Researcher: A tryptophan ringed by aspartates marks the site on our target, a barstar (barnase inhibitor) domain-containing protein from Psychrobacter.

The target sequence is: MSQAIYYINQNGINQNGTTLSDSIPEQAVNIPIGKVLDKENLLTSLAKACDFPSYFVHNWDSAWDCLTDSDVTHLQLSLTKTETINTKDFNVFKSIIEDAYKDFGKPQLWVIVSSEIVSSEDKD

The starting nanobody is: QVQLVESGGALVQPGGSLRLSCAASGFTLSRYNMRWYRQAPGKEREWVATISRSGSNIAYEDSVKGRFTISRDDARNTVYLQMNSLKPEDTAVYYCAKLRWDAELGGPKISWGQGTQVTVSS

Predicted structure:
């Protein structure tokens, strides 16, 4: 059964030299996020990426409404350059994706993370 | 006062058809995704169909695909469920539901109608 959200380790490679599976679909729309992931940055970038209509109001309710009307089927969000993540805001964002997917089978989201962050923590 | 009032439920023979209506009052229907649910005796309420606020996206539970059609008439503030080829398994109370996202819950808050009884006699 397919999932709404996939996590891809940008630096993760299978032992045979292929990337950890299931390359991000070519049609996946990028949600550009910079150093800070929070409610305002997520809403701004999602609205641009999905071309939300003029009735979009900058809040979670409106984002869910617009996303469920959107034709977008695949999204990607890279966290490799993100320095600060508001966890509460990110969890709400993910639940919007999950609820839209539950209702309509779309969109799916690929979240790209870096194992370099984990490797850096282990360096002595 | 926000209300959803379902109507059109009846006793019908297998193979028959019914059209359910859900009249909304106290709010503007066109702002909301709308769903139909049903609850058979002794069972949990189950999802049947969803229509997005513009009507551009529609989805159905597998057992009703091809038999049921959800639609909306925002000018009349009404959602419909056309039910064809009815089976005894479709016997249930049918509920219209309005969904509003609630950031505190991290998910949709569901507002239910009163329900309308559909009975398919075998």

Numbering is sequential along each chain, with no antibody scheme. How do the two meet?

Modeller: Every structure and outcome here is a computed prediction, plausible but unconfirmed by experiment. The binder's Asn33 in CDR1, with Leu99 and Trp101 in CDR3, rests against that tryptophan, target Trp64. CDR2 gathers around target Asp69 and Phe104, while binder Arg35 and Arg53 pair with target Asp103 and Asp65, respectively.

Researcher: What do S54E and G107S do together?

Modeller: They are predicted to be severely damaging, leaving no reliable binding pose. Binder Ser54 hydrogen-bonds to target Asp69, whereas Gly107 only grazes target Asp99. Glutamate beside aspartate suggests charge repulsion, though the paired substitutions can't be separated.

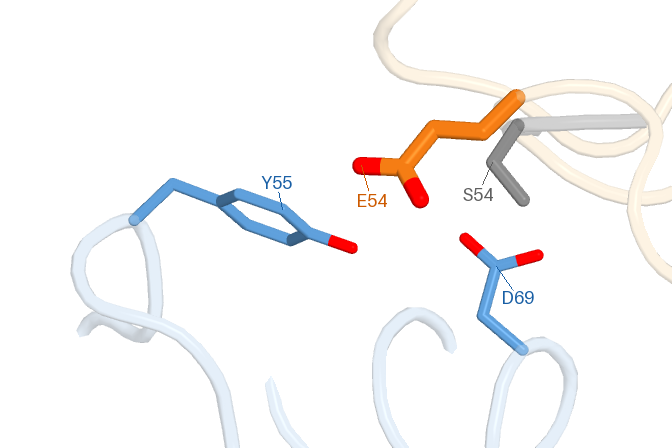
S54E is overlaid on the earlier pose near target Tyr55 and Asp69, with the old side chain gray, the new one orange and target residues blue. Here and below, any dashes link polar atoms that lie close in one sampled model; some don't hold up in repeat predictions, and the text doesn't count them.

Researcher: And R100Y, in CDR3?

Modeller: Predicted affinity falls. Binder Arg100 only brushes target Asp61, and the candidate has no dependable placement, so the contacts don't explain the loss.

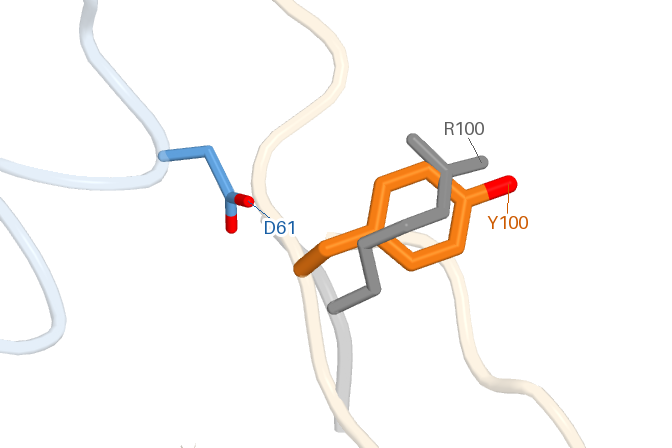
R100Y is shown beside target Asp61.

Researcher: How about R35H with I58A?

Modeller: The modelled interaction gets much weaker, and the pose becomes uncertain. Binder Arg35 forms a salt bridge with target Asp103, while Ile58 hardly reaches target Phe104. Histidine, shorter and mostly neutral, probably can't keep that bridge, but I58A may contribute too.

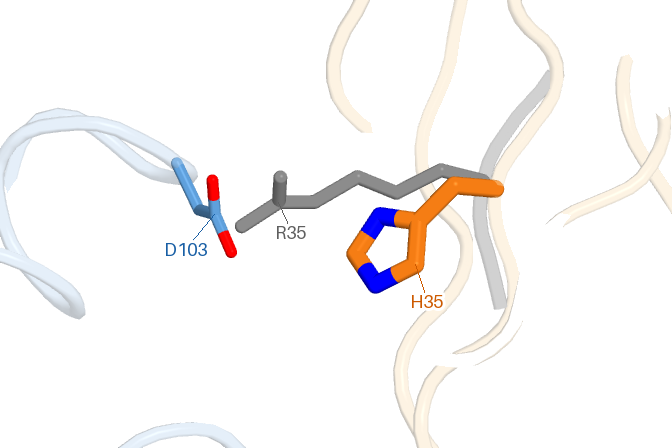
R35H is overlaid on the earlier pose beside target Asp103.

Researcher: What about W101F with G106L?

Modeller: Predicted affinity rises, and this candidate becomes the running best. Like the tryptophan, binder Phe101 lies against target Trp60, Trp64, Ser95 and Ile96. It gives up Asp99, adds Val92 and exchanges packing against Asp61 for a backbone hydrogen bond. Binder Leu106 covers target Val92 and Ser95, where glycine offered little.

Elsewhere, binder Ala103 reaches target Val92 and binder Arg53 gains a backbone hydrogen bond to target Asp69, while binder Ser56 loses one bond to Asp69 and Pro108 eases off target Asp99. Better coverage of the nonpolar patch may explain the gain, though neither substitution earns the credit alone.

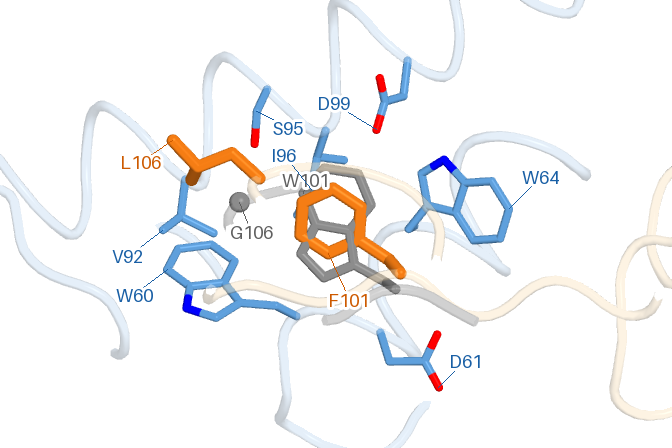
W101F and G106L are shown with target Trp60, Trp64, Val92, Ser95 and Ile96.

Researcher: From there, what do R53I and A103L do?

Modeller: Predicted affinity drops sharply, with no trustworthy pose. Isoleucine can't reproduce binder Arg53's salt bridge to target Asp65, and leucine may crowd the spot where binder Ala103 meets target Trp60 and Val92. Either could be responsible.

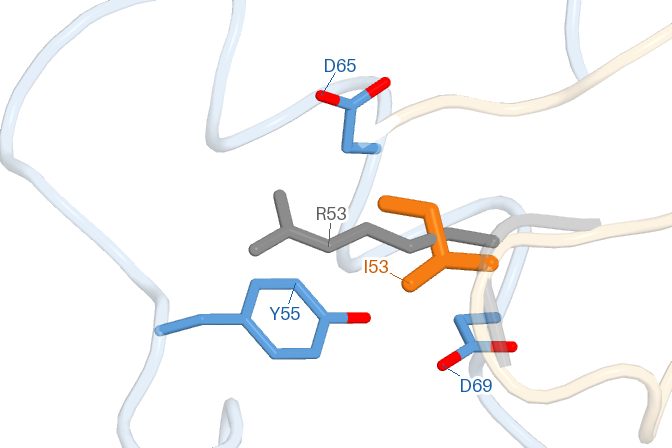
R53I is shown with target Tyr55, Asp65 and Asp69.

Researcher: What happens with F101Y?

Modeller: It is predicted to be strongly damaging. The ring keeps most of its contacts, but packing against target Ser95 becomes a hydrogen bond, and binder Arg53 loses its backbone bond to target Asp69. Burying a hydroxyl in this largely nonpolar pocket may cost more than the new bond repays.

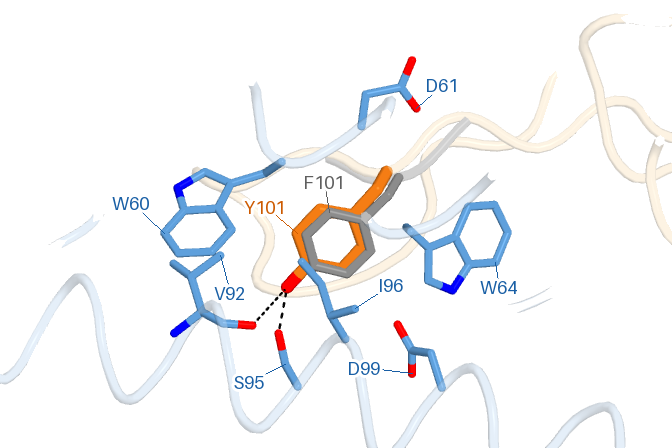
F101Y is shown among target Trp60, Trp64, Val92, Ser95 and Ile96.

Researcher: And A59F, in CDR2?

Modeller: The modelled interaction weakens greatly, and the binder can't be placed with confidence. Its Ala59 lightly touches target Asp103 and Phe104, so there may be room for a methyl group but not a ring.

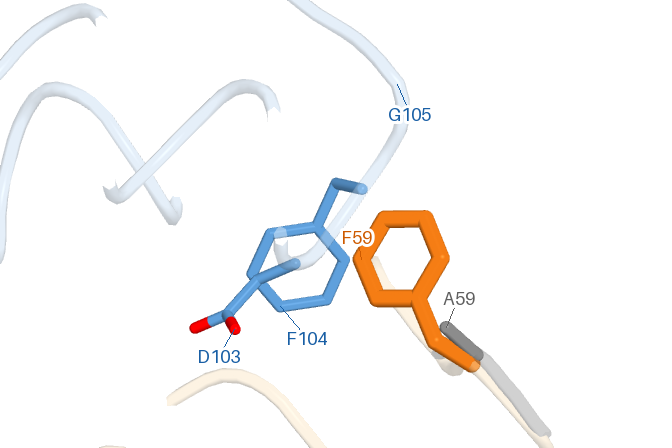
A59F is overlaid on the earlier pose near target Asp103, Phe104 and Gly105.

Researcher: In CDR1, how do R31L and N33A fare?

Modeller: Predicted affinity falls steeply, and no clear pose emerges. Binder Arg31 only skims target Asp65, but Asn33 rests on target Trp64 and hydrogen-bonds to Thr68. Alanine can't make that side-chain bond, which is probably part of the cost.

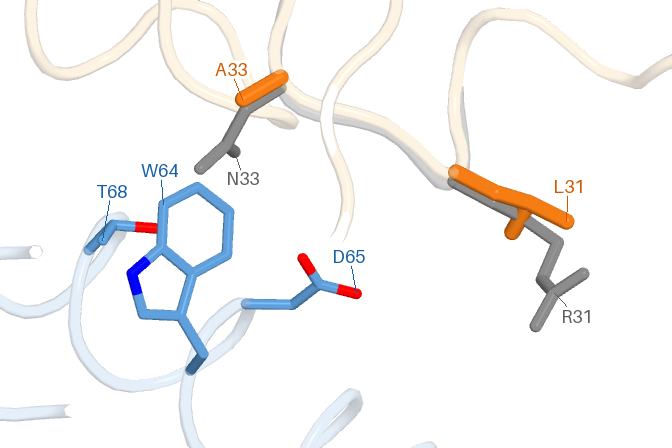
N33A and R31L are shown with target Trp64, Asp65 and Thr68.

Researcher: And R31G with N33A?

Modeller: That pair is predicted to be damaging, though less so. Binder Gly31 still skims target Asp65, and Ala33 keeps target Trp64 but loses Thr68. Binder Thr50 and Ser56 gain contacts, while Arg53 loses its bond to target Asp69 and Arg100 loses the salt bridge it has with target Asp61 in the running best. Since both candidates share N33A, leucine seems the poorer choice at 31.

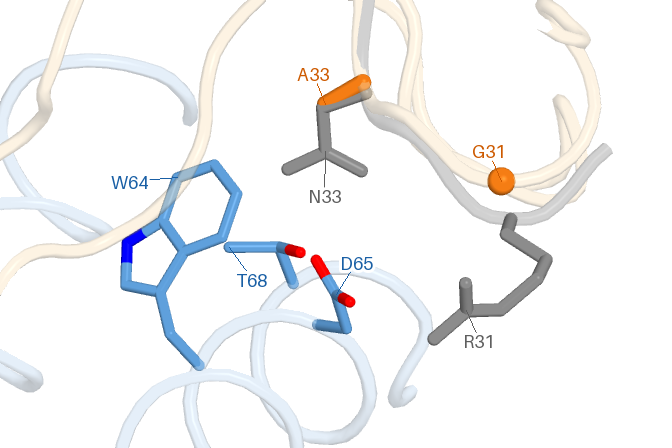
N33A and R31G are shown with target Trp64, Asp65 and Thr68.

Researcher: What about R31T with R100A?

Modeller: The pair is predicted to be tolerated, with little change, so the running best stands. Binder Thr31 stays marginal at target Asp65. Ala100 gives up the salt bridge and only brushes target Asp61 and Trp64, suggesting that this bridge adds little.

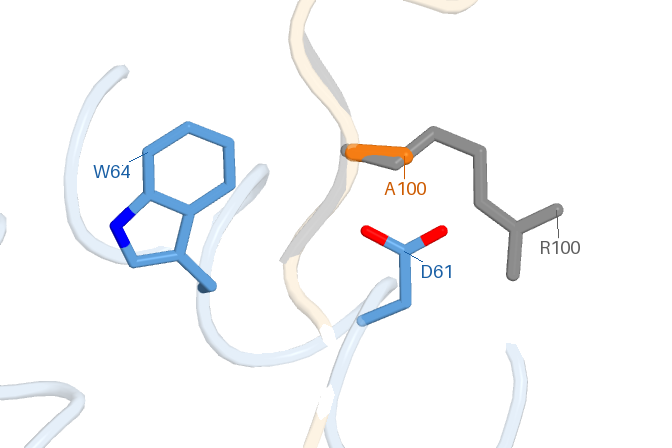
R100A is shown with target Asp61 and Trp64.

Researcher: How does F101T do?

Modeller: The modelled interaction gets far weaker, without a reliable pose. Small, polar threonine presumably can't fill the space that binder Phe101 occupies between the target's Trp60, Trp64, Val92 and Ile96.

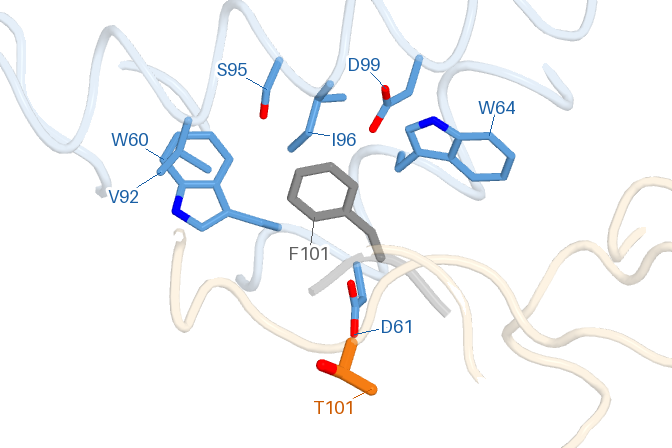
F101T is shown among target Trp60, Trp64, Val92, Ser95 and Ile96.

Researcher: And T50R with P108K?

Modeller: Predicted affinity falls. Binder Arg50 keeps threonine's contact with target Phe104 and adds a salt bridge to Asp103. Binder Lys108, replacing a peripheral proline, meets target Trp64 and bridges to Asp99 and Asp103. However, binder Arg53 loses its bonds to target Asp65 and Asp69, and binder Arg100 its bridge to Asp61. The new charge pairs seem to come at the expense of existing ones.

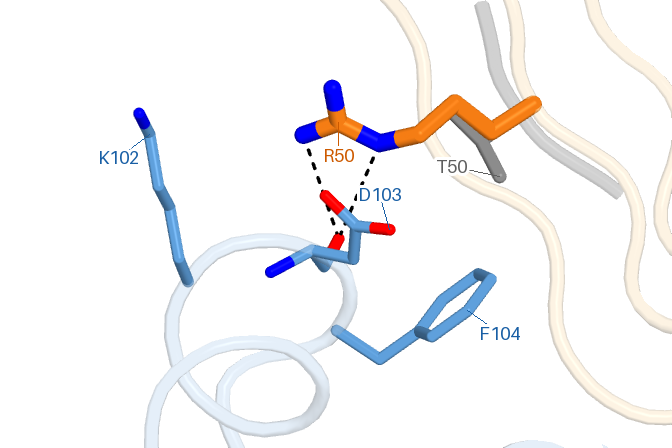
T50R is shown with target Lys102, Asp103 and Phe104.

Researcher: What does N33P do?

Modeller: It weakens the modelled interaction. Proline still rests on target Trp64 but loses the hydrogen bond to Thr68, as alanine does. That supports a role for the bond, although proline may also strain the loop.

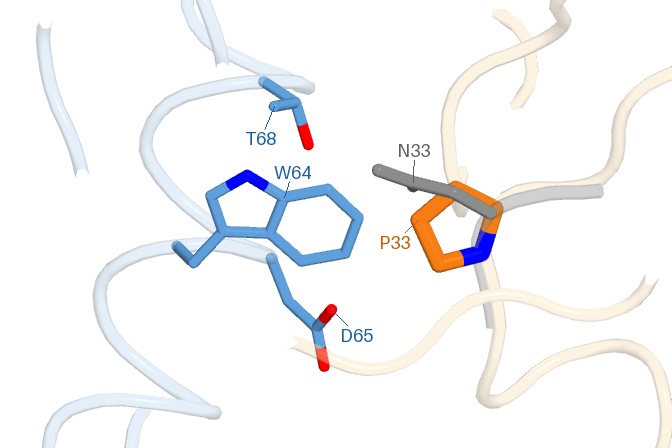
N33P is shown with target Trp64, Asp65 and Thr68.

Researcher: How about A103Y?

Modeller: It is predicted to be very damaging, and the pose is unresolved. Binder Ala103 fits against target Trp60 and Val92, where tyrosine is probably too bulky. The earlier candidate with leucine there is consistent with that reading.

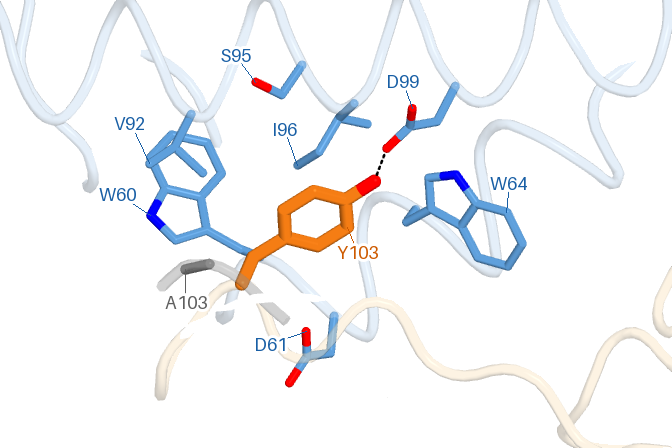
A103Y is shown with target Trp60, Trp64, Val92 and their neighbours.

Researcher: And L99I?

Modeller: This substitution is predicted to be advantageous and joins the running best. Both side chains lie against target Trp64, so the contacts don't explain the gain. Isoleucine branches nearer the backbone, which might improve the fit or steady CDR3.

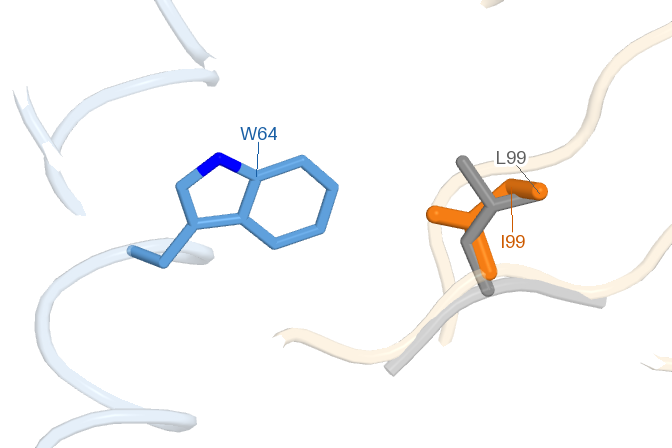
L99I is shown beside target Trp64.

Researcher: What does S56D do on that background?

Modeller: Predicted affinity falls a long way. Binder Ser56 hydrogen-bonds to the backbone of target Asp69, whereas aspartate holds no lasting contact. Binder Arg53 also stops packing against target Asp65. The likely cause is swapping a hydrogen-bond donor for a negative charge beside an acidic surface.

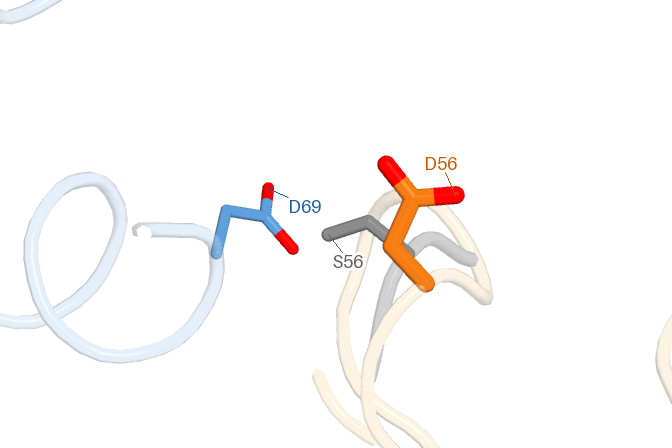
S56D is shown beside target Asp69.

Researcher: And L105I?

Modeller: Predicted affinity is essentially unchanged, and the running best keeps its leucine. Neither side chain stays in contact with the target, which fits that result.

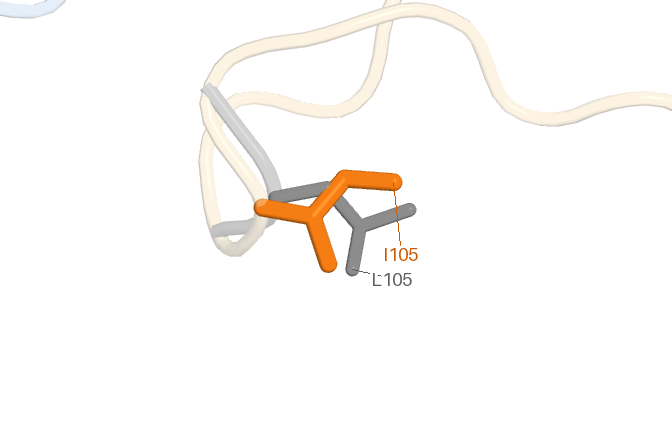
L105I is shown with no target residue near enough to draw.

Researcher: Which design comes out best overall?

Modeller: The one carrying L99I, W101F and G106L. Its modelled interaction is much stronger than the starting design's, with moderate confidence in the predicted interface.

Its sequence is: QVQLVESGGALVQPGGSLRLSCAASGFTLSRYNMRWYRQAPGKEREWVATISRSGSNIAYEDSVKGRFTISRDDARNTVYLQMNSLKPEDTAVYYCAKIRFDAELLGPKISWGQGTQVTVSS

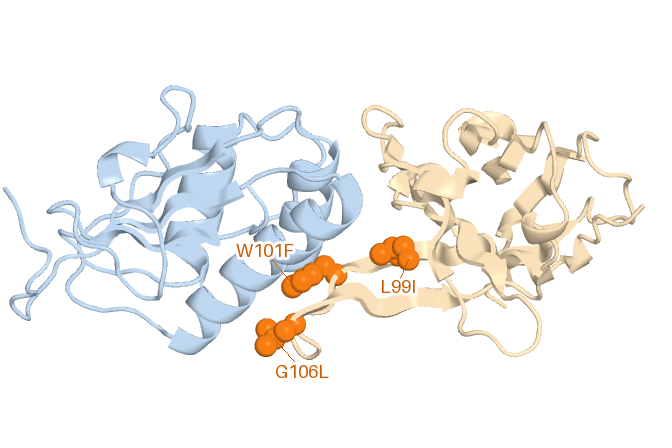
The final complex shows the target in pale blue, the binder in pale orange and the side chains changed by L99I, W101F and G106L as orange spheres.

Researcher: So what does this target want from a binder?

Modeller: The predictions favor closely fitted nonpolar side chains over target Trp60, Trp64, Val92 and Ile96. On the binder, that means isoleucine at 99, phenylalanine at 101 together with leucine at 106, and a small alanine at 103.

Around that patch, they favor keeping well-placed polar partners: binder Asn33 for target Thr68, binder Arg35 and Arg53 for target Asp103 and Asp65, and neutral serines at 52, 54 and 56 around target Asp69. Some of that support comes only from paired substitutions or retained contacts. Binder positions 31, 100 and 105 allow some variation, though not every replacement is tolerated.

The predictions argue against acidic residues near target Asp69, bulky rings at binder 59 or 103, tyrosine or threonine at 101, and extra salt bridges that displace those already there.